Editing a minibinder against a guanylate kinase-like protein

The target is a guanylate kinase-like domain-containing protein from Campylobacterales.

Target sequence: MDTKIVLIIGPSGAGKDTLIKEAKKEFKEKINFVKRYITRESDVNESNYYIDEYAFEILRHNSYFASSWNAHGNFYGIPKRFIKNGINLISISRGRIKDFENLYDKVYTINITLPKEILKQRLLKRGRENKEDIEKRVQREYEKIEAKNLIEFDNLASIEDSKKNFISLLKRIENE

Starting binder sequence: MKEELRKLRREVYNELASIISRYGGSMSDEDGDEIDEILIRITNAKDEEDLREIREALRRLRRKVERQ

Here is the predicted structure of the unmutated complex.
């Protein structure tokens, strides 16, 4: 069985976690939902393992990561060991797409977005950032993406329709 | 908080790093899974007793991989 890489990118607040959670229910063991090492303990969830920065550097020094990045002062890493034969779904920073395209032949990139104005309103409602910071982040997140197999996924439909559409997309990739 | 806890944690991390550096290329998938588990345990250890138990597990793993 060939290794397929399905990269999930897109701005915070676009609903990626909801779609990924639904895909986990649908595909279960048919898709490998790749866990990440992170250095922010408060972000621990079913998709992330917390390790401290010293541990992270040991792994990085020993070439354990297929990709690693820093976001908002916290490190993220995708261990090579967590990628298996078959389909691997991996949530990454938009800047790290080439790390995987350089390592694997079959890489798909799904960019999960919303219209800019809707995303701004969601971020304002969350209250984590001021308006100026939200504007800067949104502008960056809507810059052009370079990827070999880019798929734009607009998460504007109802939550139930978006879930169905996302699952259909993954089934199409599975059959390719 | 405790300087002694921080020092012991680093010692245990360094023993783990030594194993990865020397034996990482010859480890089975099961041994690699144990490395990942131990790494997380070191990070989450609450006191020196936890770290000493982890150190013993790590030394057992080292002995196992040295025989290969």
């Amino acid at each position: 069985m060939d290794t397929k890489i399905v990269l999930i990118i897109g701005p915070s607040g676009a609903g990626k976690d909801t779609l990924i959670k639904e895909a986990k229910k649908e595909f279960k063991e048919k898709i490998n939902f790749v866990k990440r090492y992170i250095t922010r303990e408060s972000d621990v969830n079913e998709s992330n393992y917390y390790i401290d920065e010293y541990a992270f550097e040991i792994l990085r020094h020993n070439s354990y990561f297929a990709s690693s990045w820093n976001a908002h002062g916290n490190f993220y890493g995708i261990p090579k060991r967590f990628i298996k034969n078959g389909i691997n779904l991996i949530s990454i920073s938009r800047g790290r797409i080439k790390d995987f395209e350089n390592l694997y032949d079959k890489v798909y990139t799904i960019n999960i977005t919303l219209p800019k104005e809707i995303l701004k309103q969601r971020l304002l409602k969350r209250g984590r950032e001021n308006k100026e910071d939200i504007e800067k982040r949104v502008q960056r997140e809507y810059e052009k993406i370079e990827a070999k197999n880019l798929i734009e996924f607009d998460n504007l439909a109802s939550i139930e329709d978006s879930k169905k559409n996302f699952i259909s997309l993954l089934k199409r990739i599975e059959n390719e | 908080m405790k300087e002694e806890l921080r020092k012991l944690r680093r010692e245990v991390y360094n023993e783990l790093a030594s194993i990865i550096s020397r034996y990482g290329g010859s480890m089975s998938d099961e041994d690699g899974d144990e490395i990942d588990e131990i790494l997380i345990r070191i990070t989450n250890a609450k006191d020196e007793e936890d770290l000493r138990e982890i150190r013993e597990a790590l030394r057992r793993l080292r002995r196992k991989v040295e025989r290969q």

Every structure and outcome here comes from computational prediction of the binding interface, and none has been measured.

Q: Round 1 makes the edit N44H in the starting binder's second helix. What happens?

A: The predicted effect is positive. N44 only grazes target Y50, whereas H44 packs against it and hydrogen bonds to its backbone. Histidine offers a flat ring and polar nitrogens, which likely suits a site with both an aromatic side chain and an available backbone. This design becomes the parent, the best so far, on which further edits are made.

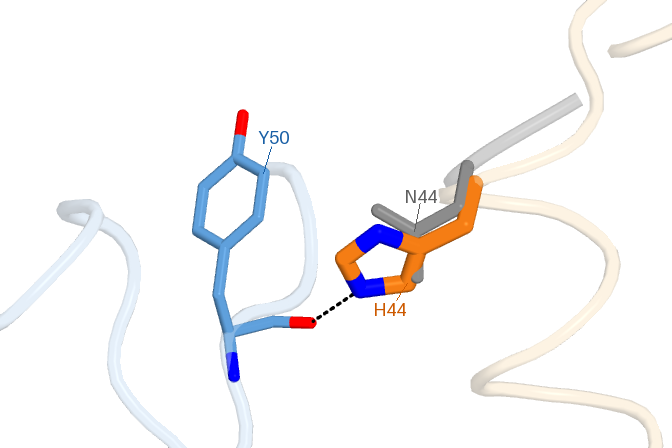
N44H beside target Y50, with the old side chain in gray, the new one in orange and target residues in blue. In every panel, a dashed line is a polar contact in that particular model; some don't hold up in repeat predictions, and the text doesn't count them.

Q: Round 2 moves to the binder's first helix. How does R10L fare?

A: It ranks lower, and R10 stays. Arginine and leucine both pack on target Y54, so the contacts alone do not explain the drop. A long, positively charged side chain may suit the tyrosine ring better than a shorter, branched hydrocarbon.

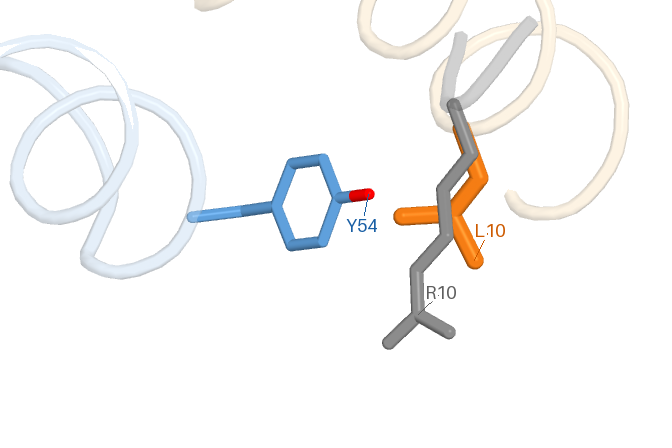
R10L and target Y54.

Q: What does G32K, in the binder's second helix, do in round 3?

A: The modelled interaction gets much weaker. G32 sits at the fringe of target Y64 and R81. The lysine lies against R81, while binder L39 loses touch with target Y37. Bringing two positive charges together is a plausible cost in this arrangement. The parent is unchanged.

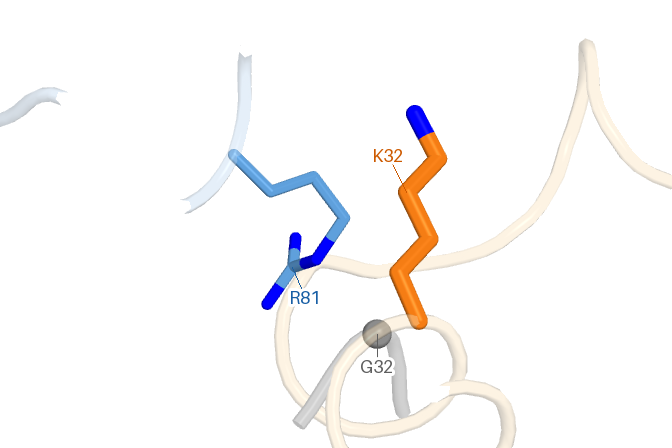
G32K and target R81.

Q: Round 4 combines G32D and T43Y, both in the second helix. How does the pair rank?

A: Far lower, and it is dropped. In the parent, binder G32 scarcely reaches the target and T43 rests on target Y50 and I51. The variant has no reliable predicted placement, so its contacts cannot be read. Tyrosine might be too bulky for the threonine's space, but either edit could be responsible.

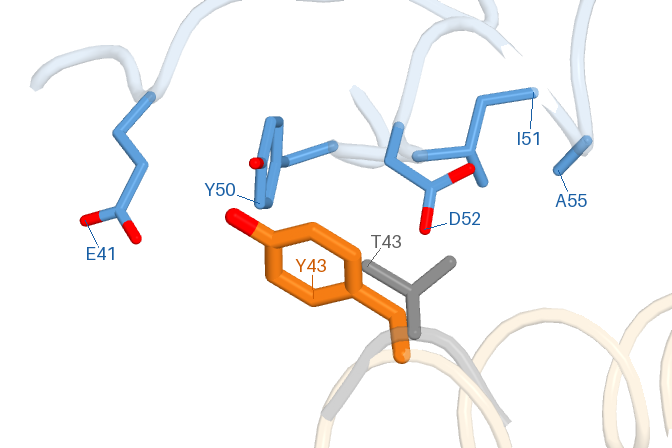
T43Y, with the variant laid onto the earlier design's pose, among target E41, Y50, I51, D52 and A55.

Q: What comes of R10M with I20V, both in the first helix, in round 5?

A: The calculation strongly disfavors them, and neither is kept. Binder M10 packs on target Y54, as arginine does. V20 retains the isoleucine's contact with target N62 and adds Y64, and the backbone of binder G32 gains a hydrogen bond to target R81. These contacts give no clear reason for the decline. Methionine, like leucine, removes the charge at position 10, but its effect cannot be separated from the valine's.

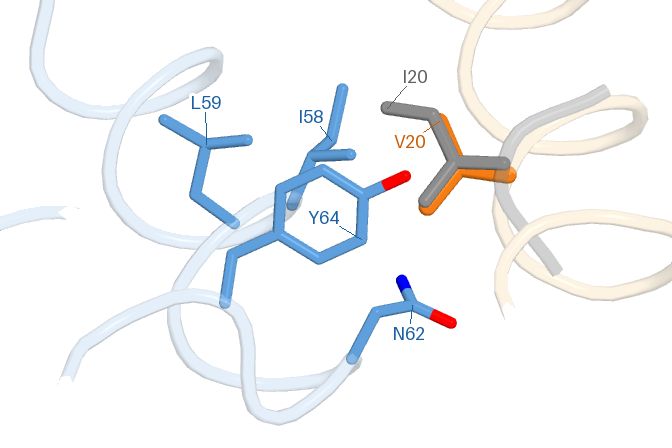
I20V with target I58, L59, N62 and Y64.

Q: Round 6 removes a hydroxyl from the first helix with Y13F. What is the result?

A: The predicted effect is strongly negative. Binder Y13 hydrogen bonds to target D52 and packs on D52, Y54, A55 and I58. Phenylalanine cannot make that bond and also loses I58, while binder I20 comes away from target N62. The hydroxyl, a good partner for a carboxylate, probably helps seat the whole helix. Y13 stays.

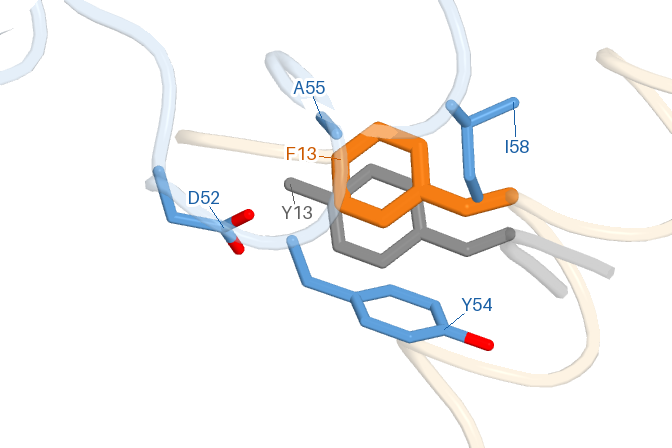
Y13F with target D52, Y54, A55 and I58.

Q: In round 7, Y13F is joined by D36K in the second helix. How do they do?

A: They rank far below the parent and are discarded. Binder D36 forms a salt bridge with target R81, hydrogen bonds to Y64 and touches F82. Lysine would swap that attraction for repulsion, on top of the missing hydroxyl at position 13. However, the variant's placement is too uncertain to interpret, and Y13F is costly by itself, so the lysine's share is unknown.

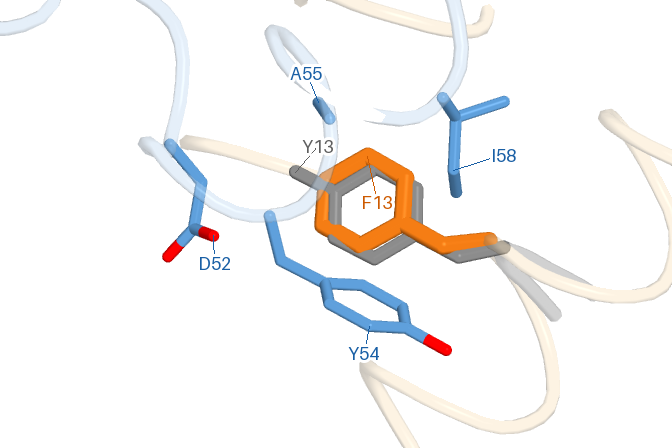
The Y13F edit of this pair, near target D52, Y54, A55 and I58.

Q: Round 8 lengthens the same acid with D36E. What changes?

A: The modelled interaction gets stronger. Binder E36 keeps the salt bridge to target R81, hydrogen bonds to Y37 in place of Y64, and packs along Y37, L59, Y64 and R81. The extra methylene seems to provide more packing without giving up the charge pairing. Elsewhere, binder D33 loses its salt bridge to target R81, and binder L39 exchanges target Y37 and I51 for I58. E36 joins H44 in the parent.

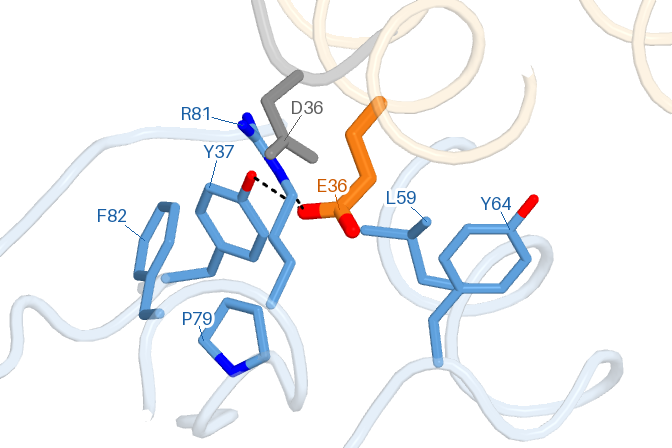
D36E among target Y37, L59, Y64, P79, R81 and F82.

Q: Round 9 pairs G32K with E37D, also in the second helix. What is the outcome?

A: The pair is favored by the calculation, and both edits enter the parent. Binder K32 packs on target Y64, which glycine only brushes. Binder D37 makes a salt bridge with target R81, which E37 hardly reaches.

In round 3 the same lysine lay against the target's R81. With E36 and D37 now engaging that arginine, the lysine may be free to settle on the tyrosine. Neither edit is tested alone on this parent, so the credit belongs to the pair.

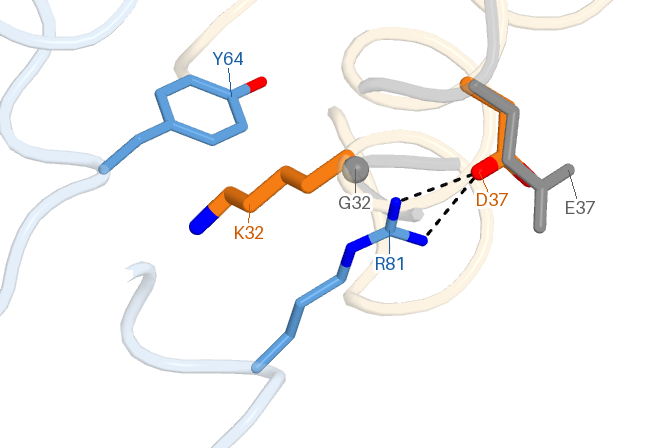
E37D and G32K with target Y64 and R81.

Q: What follows from L39V, a smaller side chain in the second helix, in round 10?

A: The ranking is essentially unchanged. Binder L39 covers a hydrophobic patch of target A55, I58 and L59. Valine loses I58 but holds the rest, which apparently suffices. The parent keeps its leucine.

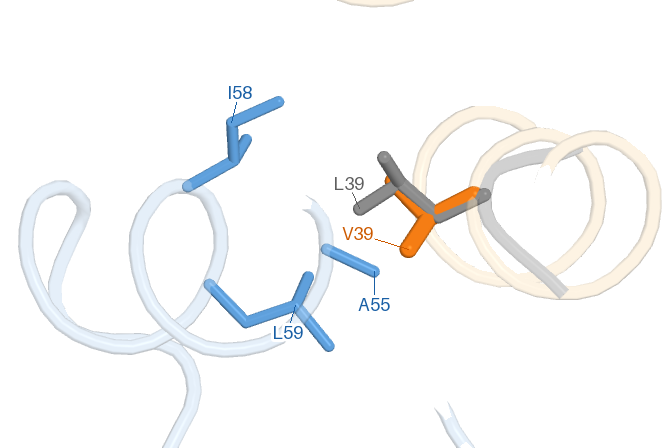
L39V with target A55, I58 and L59.

Q: Round 11 introduces phenylalanines through K32F and H44F. How does that go?

A: The predicted effect is large and negative, so both are left behind. In the parent, binder K32 lies on target Y64, and H44 packs on target Y50 and bonds to its backbone. Phenylalanine's side chain cannot form that hydrogen bond, which may contribute. Without a trustworthy pose or a separate test of each edit, the cause stays open.

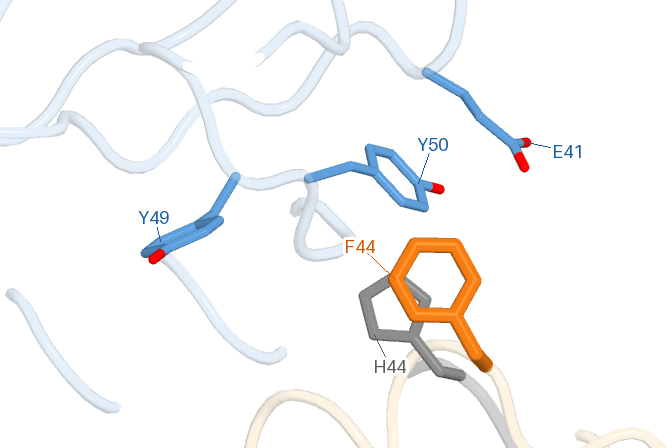
H44F near target E41, Y49 and Y50.

Q: How does I40H, in the second helix, compare with the parent in round 12?

A: It ranks lower. Binder I40 packs on target Y37 and Y49, while histidine leaves both and only skims Y50 and I51. Binder E36 also loses its packing on target Y37, though binder A17 gains target I58. A branched hydrophobic side chain seems to fit these tyrosines better than a polar ring. I40 is retained.

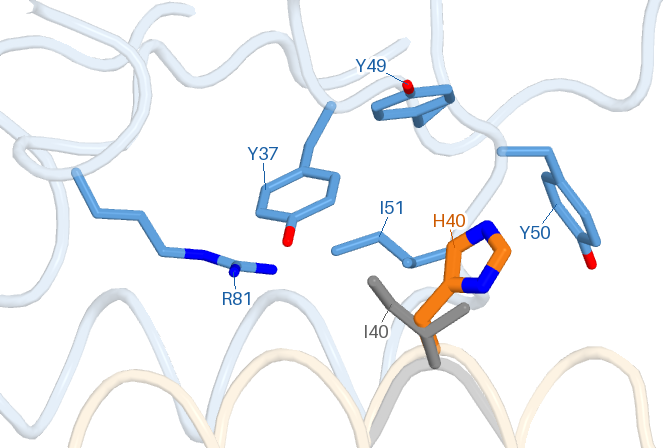
I40H with target Y37, Y49, Y50, I51 and R81.

Q: Round 13 returns to the first helix with R10K. What is the effect?

A: The calculation shows no real preference, and R10 remains. Lysine packs on target Y54 just as arginine does, and the backbone of binder K32 picks up a hydrogen bond to target Y64. Taken with the leucine and methionine variants, this suggests that a positive charge is useful beside the Y54 ring.

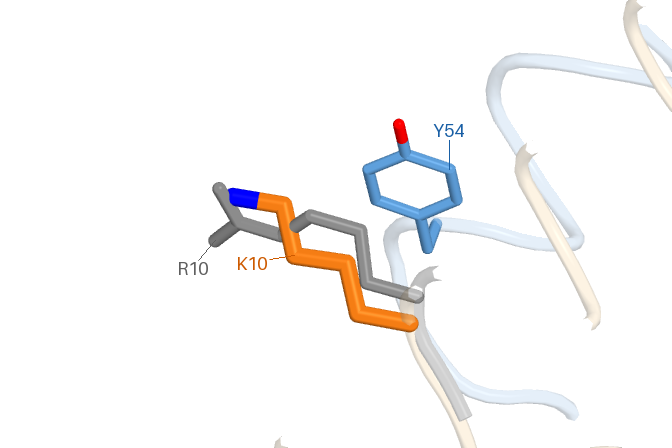
R10K and target Y54.

Q: Round 14 edits both helices with Y13M and E36D. Where does that rank?

A: Far lower, and the parent stands. Binder M13 touches target I51 in place of the tyrosine's whole set of contacts, including the hydrogen bond to D52. Binder D36 keeps the salt bridge to target R81 but loses Y37 and Y64.

The binder also shifts. Its N14 now bonds to target D52 and its A17 meets target Y54 and A55, while its R10, K32 and L39 leave target Y54, Y64 and A55 respectively. Earlier rounds favor both Y13 and E36, so either edit could contribute.

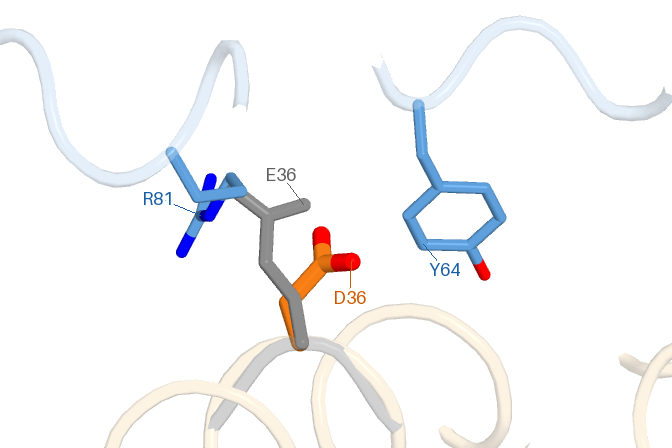
E36D with target Y64 and R81, with the old binder laid onto the new pose.

Q: What do N14A in the first helix and H44Y in the second do in round 15?

A: The modelled interaction stays about as strong. Alanine gives up binder N14's hydrogen bond to target Y54 and makes no lasting contact. Binder Y44 preserves the histidine's packing and backbone bond at target Y50 and extends to Y49. The edits might offset each other, or each might matter little. Neither is carried forward.

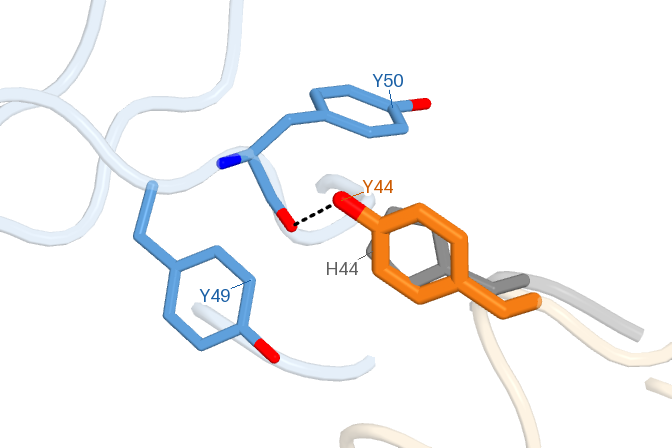
H44Y with target Y49 and Y50.

Q: Round 16 takes H44Y with E3A, near the start of the first helix. How does this combination fare?

A: It ranks about level with the parent and is not adopted. Binder position 3 has no stable target contact with either side chain. Y44 again bonds to the backbone of target Y50 and packs on Y49 and Y50, while binder T43 loses its packing on target D52. Tyrosine therefore looks like a fair substitute for histidine, which hints that losing N14 cost little in round 15.

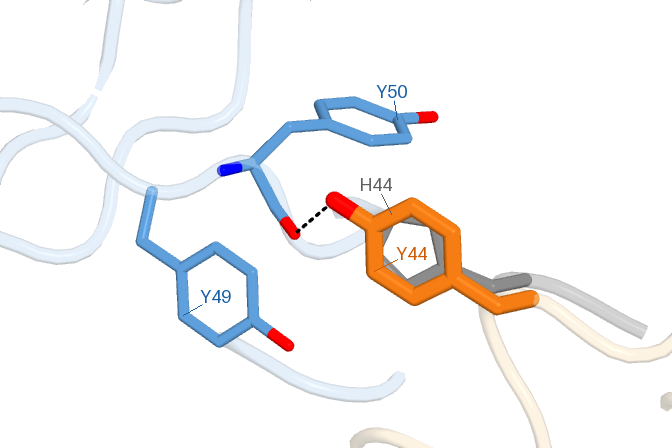
The H44Y edit of this pair, beside target Y49 and Y50.

Q: Round 17 removes a charge from the second helix with D33N. What happens?

A: The predicted effect is neutral, and D33 stays. That aspartate now has only a glancing contact with target R81. N33 hydrogen bonds to R81 through its backbone, while binder I35 loses target Y64. With binder E36 and D37 already paired to the arginine, this charge is probably dispensable.

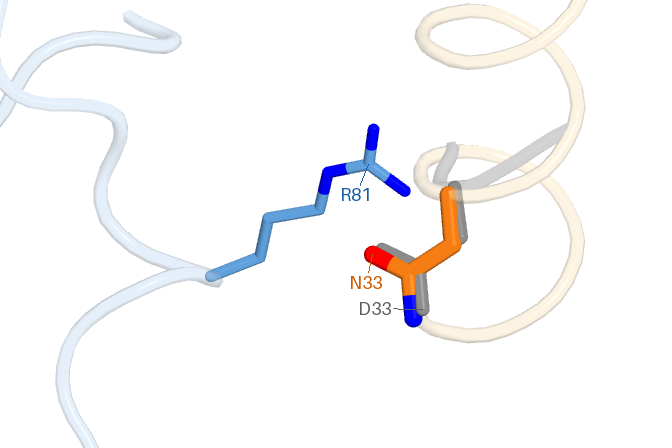
D33N and target R81.

The best design overall comes from round 9 and carries G32K, D36E, E37D and N44H. It ranks far above the start, and its interface is predicted with confidence.

Final binder sequence: MKEELRKLRREVYNELASIISRYGGSMSDEDKDEIEDILIRITHAKDEEDLREIREALRRLRRKVERQ

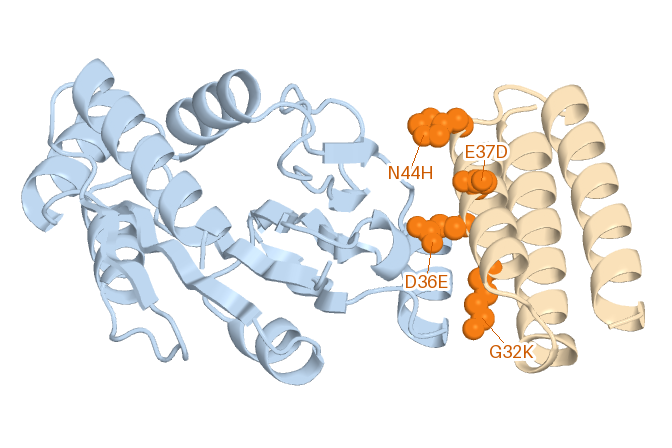
The whole final complex, with the target in pale blue, the binder in pale orange and side chains that differ from the start as orange spheres.

On the binder's first helix, the predictions favor tyrosine at position 13, with its hydroxyl on target D52 and its ring against Y54, A55 and I58. They also favor arginine or lysine at 10, beside target Y54. Binder I20 rests on target N62, and N14's bond to target Y54 appears less important.

On the second helix, they favor acids facing target R81: glutamate at 36, which also reaches target Y37 and Y64, and aspartate at 37, introduced together with a lysine at 32 that lies on target Y64. Hydrophobic side chains suit the middle, with leucine or valine at 39 and isoleucine at 40. Binder T43 fits against target Y50, I51 and D52, and position 44 does well with a ring that can hydrogen bond to the backbone of target Y50, either histidine or tyrosine.

The predictions argue against removing the hydroxyl at binder position 13, placing leucine at 10 or histidine at 40, and adding a lysine that ends up against target R81. Tyrosine at 43, lysine at 36 and phenylalanine at 32 or 44 also deserve caution, though each is seen only alongside another edit.